Engineer: The binder covers a surface of loops, helices and short strands, dotted with aromatic side chains, on a peptidoglycan-recognition protein from Rotaria.

The target sequence is MLRKGPENVQEKPAKASCPTIINRSVWNAREPRDYSILSTPVPNVGIHHTTGPQCTTLDSCISITQYWQRFHIDTRNWSDIGYNFLVGGDGYVFEGRGWNYTGAHCDGYNPQSIGIGVIGDYTSIQPSKSLVNAVVSLITCGISFRFIQANYTLLGHWGYGITEYYMLYLNTSQSIQYCLPKSTTFSPK

The starting minibinder, 91 residues long, is MKEYTEEELKEMMEEMNKEVEEAVKEAVKEAGDDPNKLFASLSKISKEVMEDLMEAGLSEEELSVHFQQAMKVIQEVAKPLLEKFAEEFKQ

Folding the sequences together gives this model.
């Protein structure tokens, strides 16, 4: 049998800050209608806010995550929740489409990016440091496991400052590009 | 009414980018040492740019090109303060 250490056998040595990820079964995700395999490591990371209310407890964050999945599937006719991961509350990290499947969060970039949806509307309300730290920890973990390229480009969302705020945690040497809304769509996939 | 010549569009975008540059310079001064204030101001500026571009009736390609250019102006003007805030985060 395998003789690797007592830790998760797929972990790299010296992983600094992989967050606990609340998987789909824990938040009772619906099955995706379809999927496409994401070719990793991706060169881009998209950081978006979901809009709508923030959440403060695990249960409220689960409810909101379930709402966004229903909205994306039933109202937008997407295959699944659009984000690869969501982050809410004091830094709860939820598995959306995960590391291995193409998201629907940034037209033109979906097949080459991981999309992170920060739960809430941060146009004029600053996210907490715990929330920001959870996003940074998730990205760092993705780099450590080779889901994300170390020199990734940060994809911002127009009209919202959340991407610029995260530059404080990621060193300003990262390249930045911006997603655009496709006319009226949050692009189905 | 999408009736701009390429020259007219270029002049409009140059004027918009000058306005963006001025707005970001003011936002940087007003933010002082407050990263939240800077980010709120930059978010407002980028939103106004997108709204103006969408009202101009541009094609998706034109909108993409010009929005990315405006975001480069924002980034370059704010860069020294963004770098300062990035260094301070380690505390």
């Amino acid at each position: 049998m395998l003789r690797k250490g007592p830790e998760n056998v797929q972990e790299k040595p010296a992983k600094a800050s992989c967050p606990t990820i609340i998987n789909r079964s824990v938040w009772n995700a619906r099955e995706p209608r379809d999927y496409s395999i994401l070719s990793t490591p991706v060169p881009n990371v998209g950081i978006h806010h979901t809009t709508g209310p923030q959440c403060t407890t695990l249960d409220s964050c689960i409810s909101i995550t379930q709402y966004w999945q229903r909205f994306h599937i039933d109202t937008r006719n997407w295959s699944d929740i659009g984000y690869n991961f969501l982050v809410g509350g004091d830094g709860y990290v939820f598995e959306g489409r995960g590391w291995n499947y193409t998201g629907a969060h940034c037209d033109g970039y979906n097949p080459q990016s991981i999309g992170i949806g920060v739960i809430g509307d941060y146009t004029s309300i600053q996210p907490s440091k715990s929330l920001v730290n959870a996003v940074v920890s998730l990205i760092t973990c993705g780099i450590s496991f080779r889901f994300i390229q170390a020199n990734y480009t940060l994809l911002g969302h127009w009209g919202y400052g959340i991407t610029e705020y995260y530059m404080l945690y990621l060193n300003t040497s990262q390249s930045i590009q911006y997603c655009l809304p496709k006319s009226t769509t949050f692009s189905p996939k | 009414m999408k009736e701009y010549t390429e020259e007219e569009l270029k002049e409009m975008m140059e004027e918009m980018n000058k306005e963006v540059e001025e707005a970001v310079k003011e936002a940087v001064k007003e933010a002082g040492d407050d990263p939240n204030k800077l980010f709120a101001s930059l978010s407002k500026i980028s939103k106004e740019v997108m709204e103006d571009l969408m009202e101009a009736g541009l094609s998706e390609e034109e909108l993409s090109v010009h929005f990315q250019q405006a975001m480069k102006v924002i980034q370059e003007v704010a860069k020294p303060l963004l770098e300062k805030f990035a260094e301070e985060f380690k505390q």

Analyst: Its second and third helices face that surface. All structures and binding effects here are inferred by computation rather than observed.

Engineer: Binder S46, in helix 2, hydrogen-bonds to the backbone of target G159, and binder Q68, in helix 3, to that of target Y178. Is S46K with Q68N expected to bind less well than the start?

Analyst: No, better binding is predicted, and this mutant becomes the working design. The lysine bonds to the backbone of target H157 and forms a salt bridge with target E164, while the asparagine bonds to target Q177. Lysine's reach and charge may help, though the changes aren't separated.

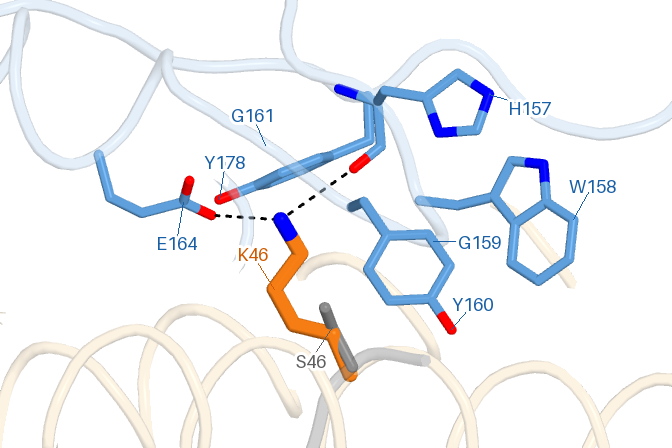
S46K, with the old side chain gray, the new orange, and target residues including H157 and E164 blue. In every panel, a dashed line is a polar contact in that particular model; the text goes by what most predictions agree on, which may be fewer bonds.

Engineer: Binder F89, late in helix 3, lies against target Q126, S128, K129, V132 and Y169. What happens with F89M?

Analyst: Predicted binding improves, so the change stays. Methionine keeps those neighbours, and binder S43 gains a hydrogen bond to the backbone of target T123. A flexible chain may settle here more easily than a ring.

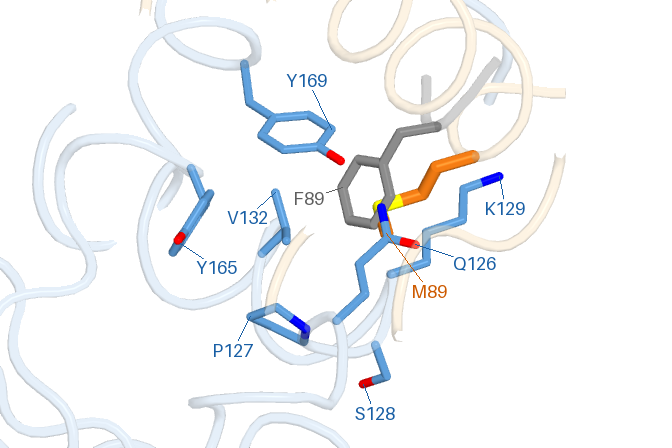
F89M beside target Q126, K129, V132 and Y169.

Engineer: Binder N36, in helix 2, touches target S124 and I125 and bonds to the backbone of target Q126. Does N36E, with M89L replacing that new methionine, impair predicted binding?

Analyst: Yes, severely in the prediction, and both are dropped. No reliable bound arrangement emerges. Glutamate's side chain cannot donate a hydrogen bond as asparagine's can, but neither change is isolated.

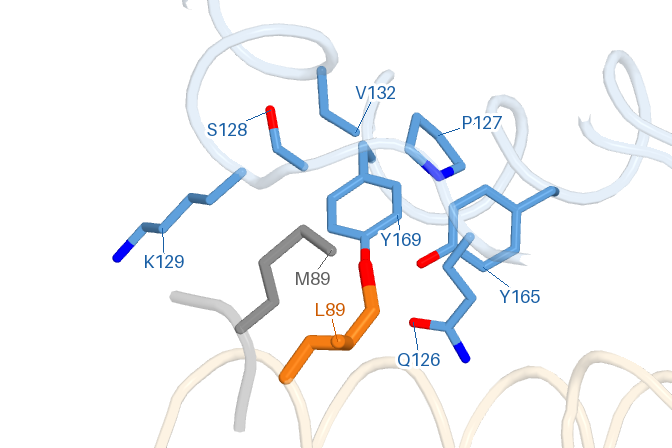
M89L near target Q126, K129 and Y169.

Engineer: Binder P35 rests on target Q126, and binder L63 grazes target L180 and P181. Claim: P35I with L63Y is expected to bind about as well as the working design. True or false?

Analyst: False; it is predicted to bind far worse and cannot be placed with confidence. Losing proline could disturb the start of helix 2, or tyrosine could crowd the target loop.

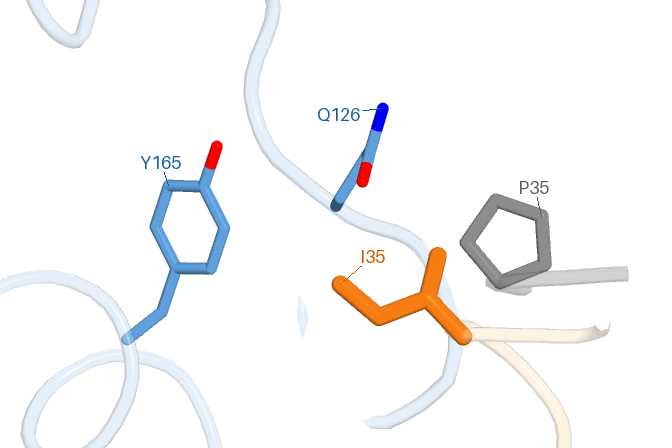
P35I beside target Q126 and Y165.

Engineer: In helix 2, binder F39 contacts target I125, Q126 and Y165, while binder A40 meets target T123 and S124. Briefly, how does F39D with A40T fare?

Analyst: Far worse, by prediction, with no dependable pose. Burying a charge in place of an aromatic ring is probably costly, and threonine may fit poorly so near the loop.

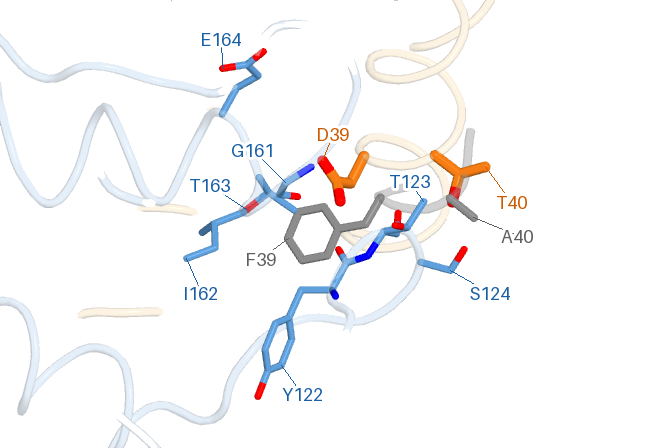
F39D and A40T near target T123, S124 and I162.

Engineer: Binder M71, in helix 3, leans on target Y178. Is M71Q expected to bind less well than the working design?

Analyst: Yes, it is predicted to bind far less well. Glutamine still reaches target Y178 and adds E164, so contact alone doesn't explain it. The ring probably prefers a nonpolar partner to an amide that must shed water.

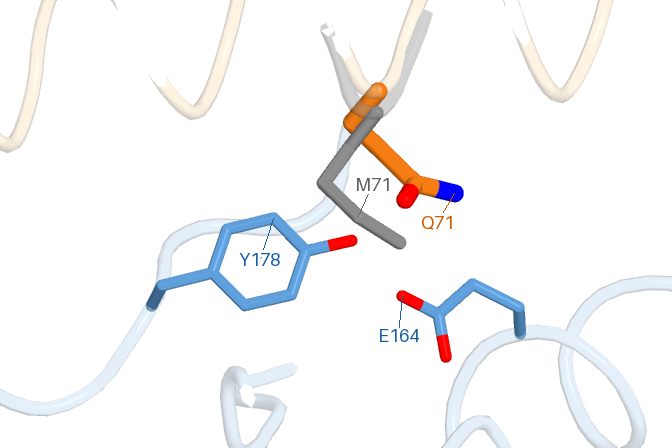
M71Q beside target E164 and Y178.

Engineer: Further along, binder Q75 hydrogen-bonds to target Y178, and binder K90 brushes target K129, L168 and Y169. What happens with Q75F and K90M?

Analyst: Computed binding improves, and both join the working design. Phenylalanine lies against target E164 and L168. Methionine meets target K129 and Y169, its backbone bonding to that lysine. Added nonpolar contact and one less positive charge near target K129 could both contribute.

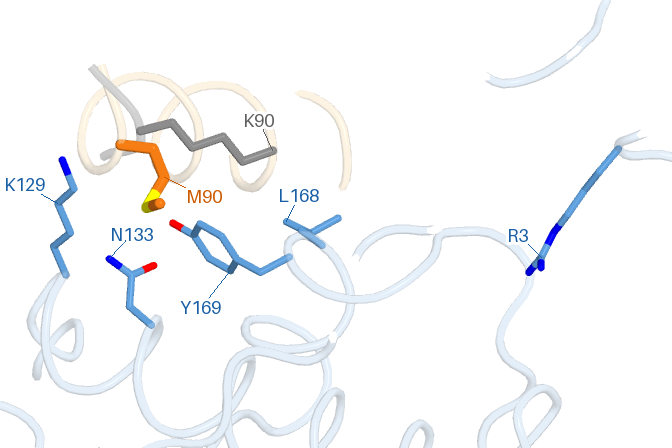
K90M near target K129, L168 and Y169.

Engineer: Binder L42 touches target I162, and binder S64 skims target L180. Does L42E with S64A impair modelled binding?

Analyst: No, predicted binding is roughly intact, though neither change is kept. Glutamate has no lasting contact, and alanine still skims target L180. New contacts from binder K46 and K47 to the target's W158–Y160 loop may offset the losses.

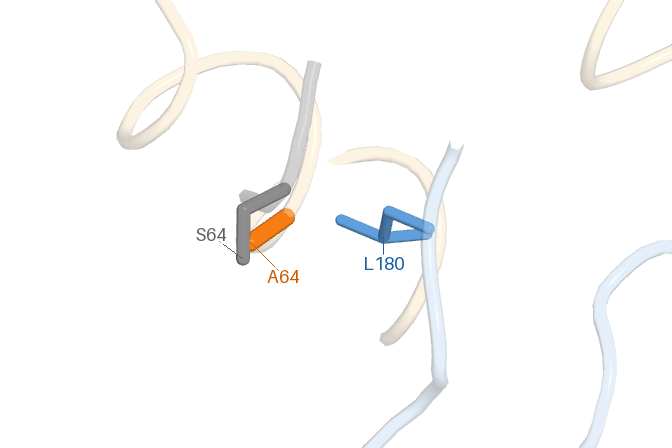
S64A beside target L180.

Engineer: Binder K46 now bonds to the backbones of target H157, Y160 and G161 and lies against W158. Claim: K46T leaves predicted binding about equal. True or false?

Analyst: False; modelled binding is worse. Threonine only grazes target W158 and Y160, and seems too short to reach the backbone oxygens that lysine's amino group finds.

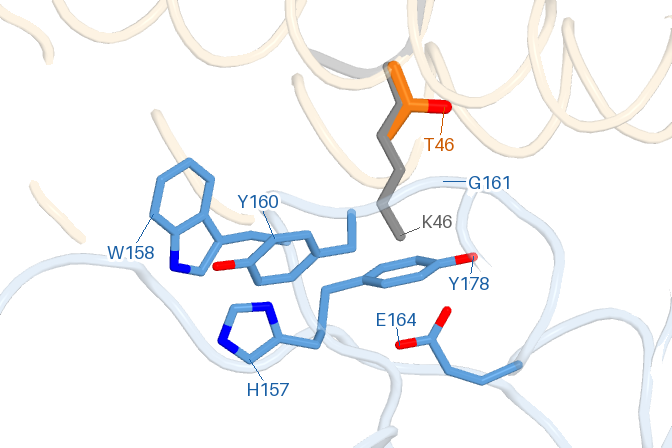
K46T near target H157, W158 and Y160.

Engineer: K46A removes the same lysine, and F75M replaces the ring on target E164 and L168. How does that pair fare?

Analyst: It is expected to fare worse. Alanine makes no steady contact, and methionine moves to target Y165 and Y169. The missing lysine bonds are a plausible cause, though the ring may matter too.

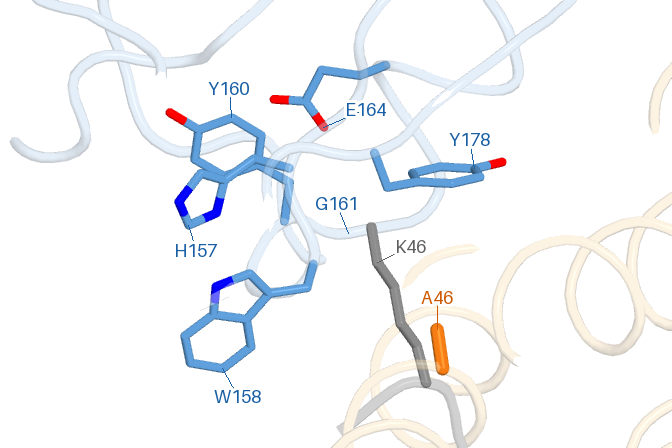
K46A near target H157, W158 and E164.

Engineer: In helix 3, binder L82 sits on target Y165, and binder F85 lightly touches target Q126 and Y165. Would one anticipate a drop in computed binding from L82P with F85D?

Analyst: Yes, a large loss is predicted. Neither new residue holds a contact, and the binder shifts. Proline likely distorts the helix, while aspartate removes nonpolar surface.

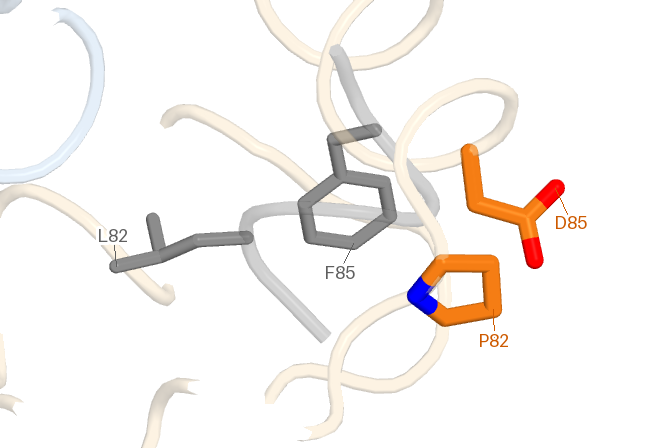
L82P and F85D, with the old binder laid onto the new pose and no target residue close enough to draw.

Engineer: What happens with K46Y and S64V, replacing the lysine bonded to the target backbone and the serine skimming target L180?

Analyst: Predicted binding gets far weaker, with no trustworthy placement. A rigid, neutral tyrosine probably cannot reproduce lysine's bonds, and valine is less suited to helices than the alanine tolerated there earlier.

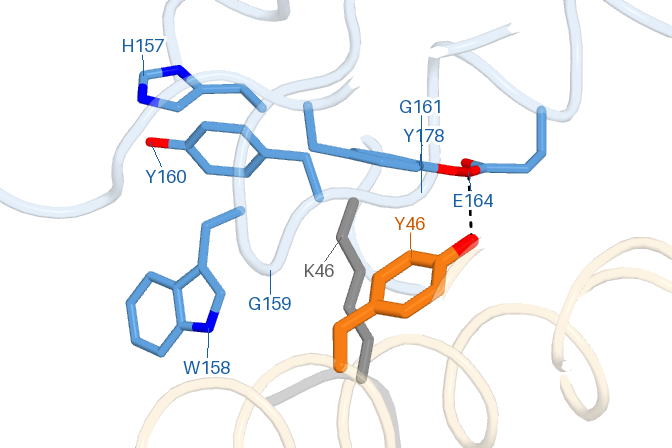
K46Y near target H157, W158 and Y160.

Engineer: Binder M89 contacts target Q126, S128, K129, V132 and Y169. Does M89F impair predicted binding when K46A also removes the backbone-bonding lysine?

Analyst: Yes, computed binding is greatly impaired. The pose shifts, alanine holds no contact, and phenylalanine trades target Q126 and Y169 for M167. Earlier mutants suggest both changes contribute.

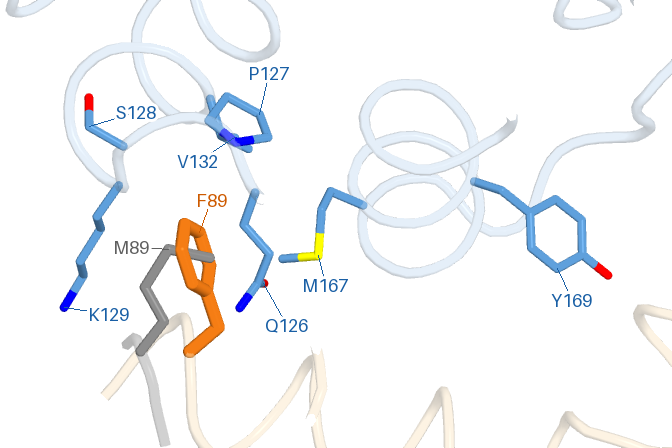
M89F near target K129, V132 and M167.

Engineer: Binder F67 covers target W158, Y178 and L180, while binder M71 and L82 meet target Y178 and Y165 respectively. Claim: F67S, M71R and L82E together leave modelled binding about equal. True or false?

Analyst: False; the prediction is far worse, without a credible pose. Polar and charged groups presumably suit these aromatic patches poorly, though the blame can't be divided.

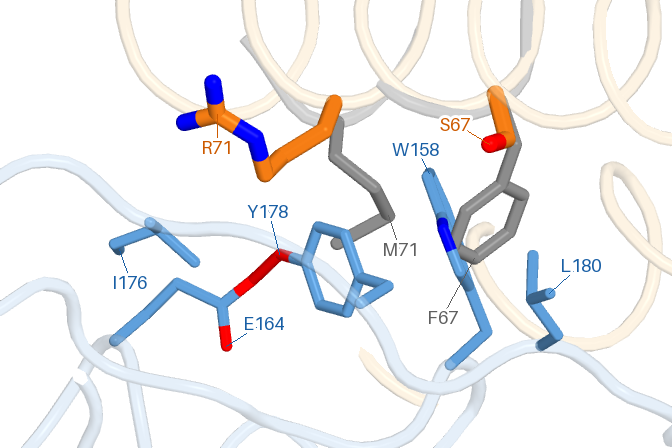
M71R and F67S near target W158, Y178 and L180.

Engineer: Binder A40 sits against target S124, and binder M90 against target K129 and Y169. How does A40N with M90I fare?

Analyst: Far worse, as modelled. Asparagine scarcely reaches target T123 and S124, and isoleucine keeps only target Y169. Binder F39 and S43 also lose loop contacts, suggesting that a larger neighbour disturbs their fit.

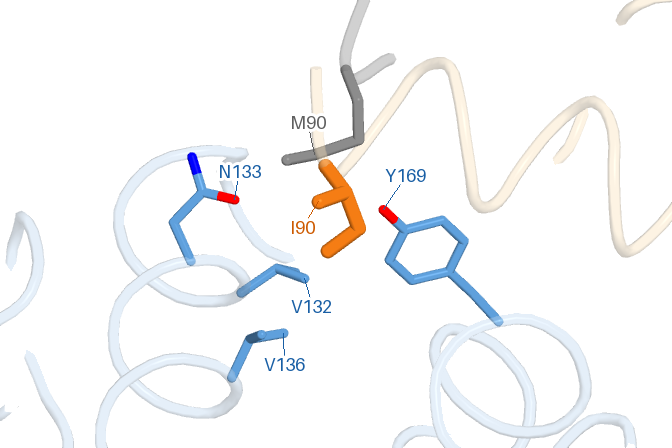
M90I near target V132, N133 and Y169, with the old binder laid onto the new pose.

Engineer: Is M90I alone, at that site on target K129 and Y169, expected to bind less well than the working design?

Analyst: Yes, predicted binding is weaker. Isoleucine keeps no stable contact, perhaps lacking methionine's reach. The loss is smaller than the pair's, which suggests A40N adds harm.

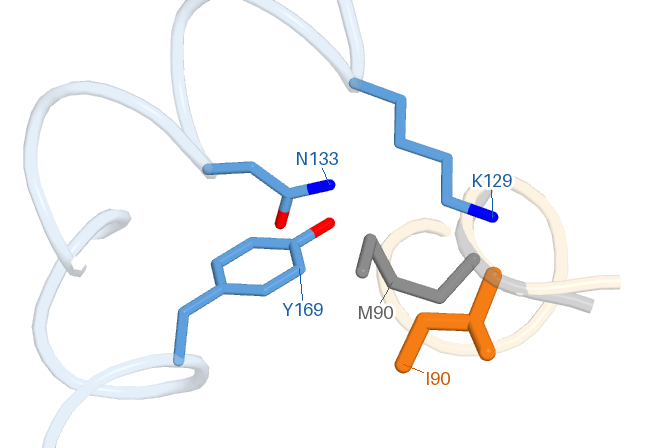
M90I near target K129, N133 and Y169.

Engineer: Binder M54, in helix 2, touches target P181; binder I74, in helix 3, has no steady partner; and binder M89 still meets target Q126, S128, K129, V132 and Y169. What happens with M54E, I74W and M89L?

Analyst: Predicted binding improves, and all three are kept. Tryptophan reaches target G161 and E164, glutamate grazes target P181, and leucine retains target Q126, S128 and K129. Binder E60 also gains a hydrogen bond to target T184. The broad new ring may help, but no change is isolated. Leucine's acceptance here casts suspicion on N36E in the earlier pair.

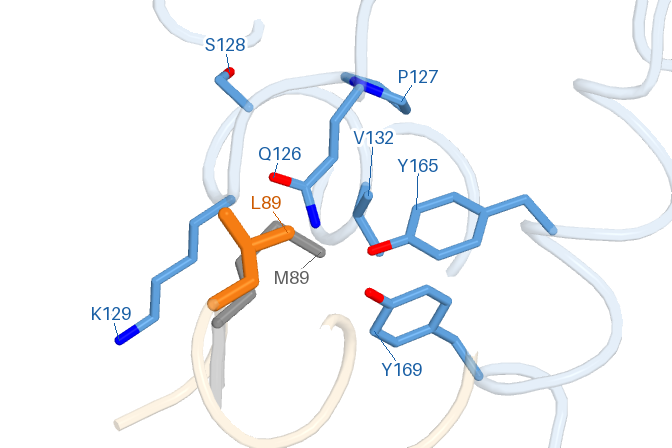
M89L beside target Q126, S128 and K129.

Engineer: Which design comes out best overall?

Analyst: That mutant, predicted to bind far better than the start, with a confidently modelled interface. It carries S46K, M54E, Q68N, I74W, Q75F, F89L and K90M.

Its sequence is MKEYTEEELKEMMEEMNKEVEEAVKEAVKEAGDDPNKLFASLSKIKKEVMEDLEEAGLSEEELSVHFNQAMKVWFEVAKPLLEKFAEELMQ

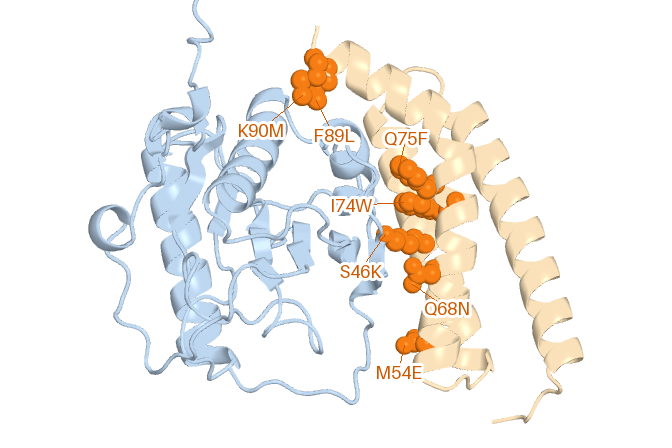
The final complex, with the target pale blue, the binder pale orange and side chains that differ from the start as orange spheres.

Engineer: What does this target want from a binder?

Analyst: In helix 2, the predictions favor lysine at binder position 46, long enough to reach the backbone of target H157 and Y160 and pair with target E164. Against the target's T123–P127 loop, they favor keeping binder P35, hydrogen-bonding N36, aromatic F39 and small A40, though that evidence comes from paired changes.

Along helix 3, they favor nonpolar side chains: binder F67 and M71 on target Y178, binder W74 and F75 around target E164, and binder L82 on target Y165. Near target K129, methionine or leucine suits binder position 89, and methionine suits 90. Single changes support positions 46, 71, 89 and 90 most directly, while 42 and 64 show some tolerance.

The predictions argue against shortening binder K46, branching at 90, crowding 40, placing proline within helix 3, or putting polar groups where nonpolar ones cover the target's aromatic rings.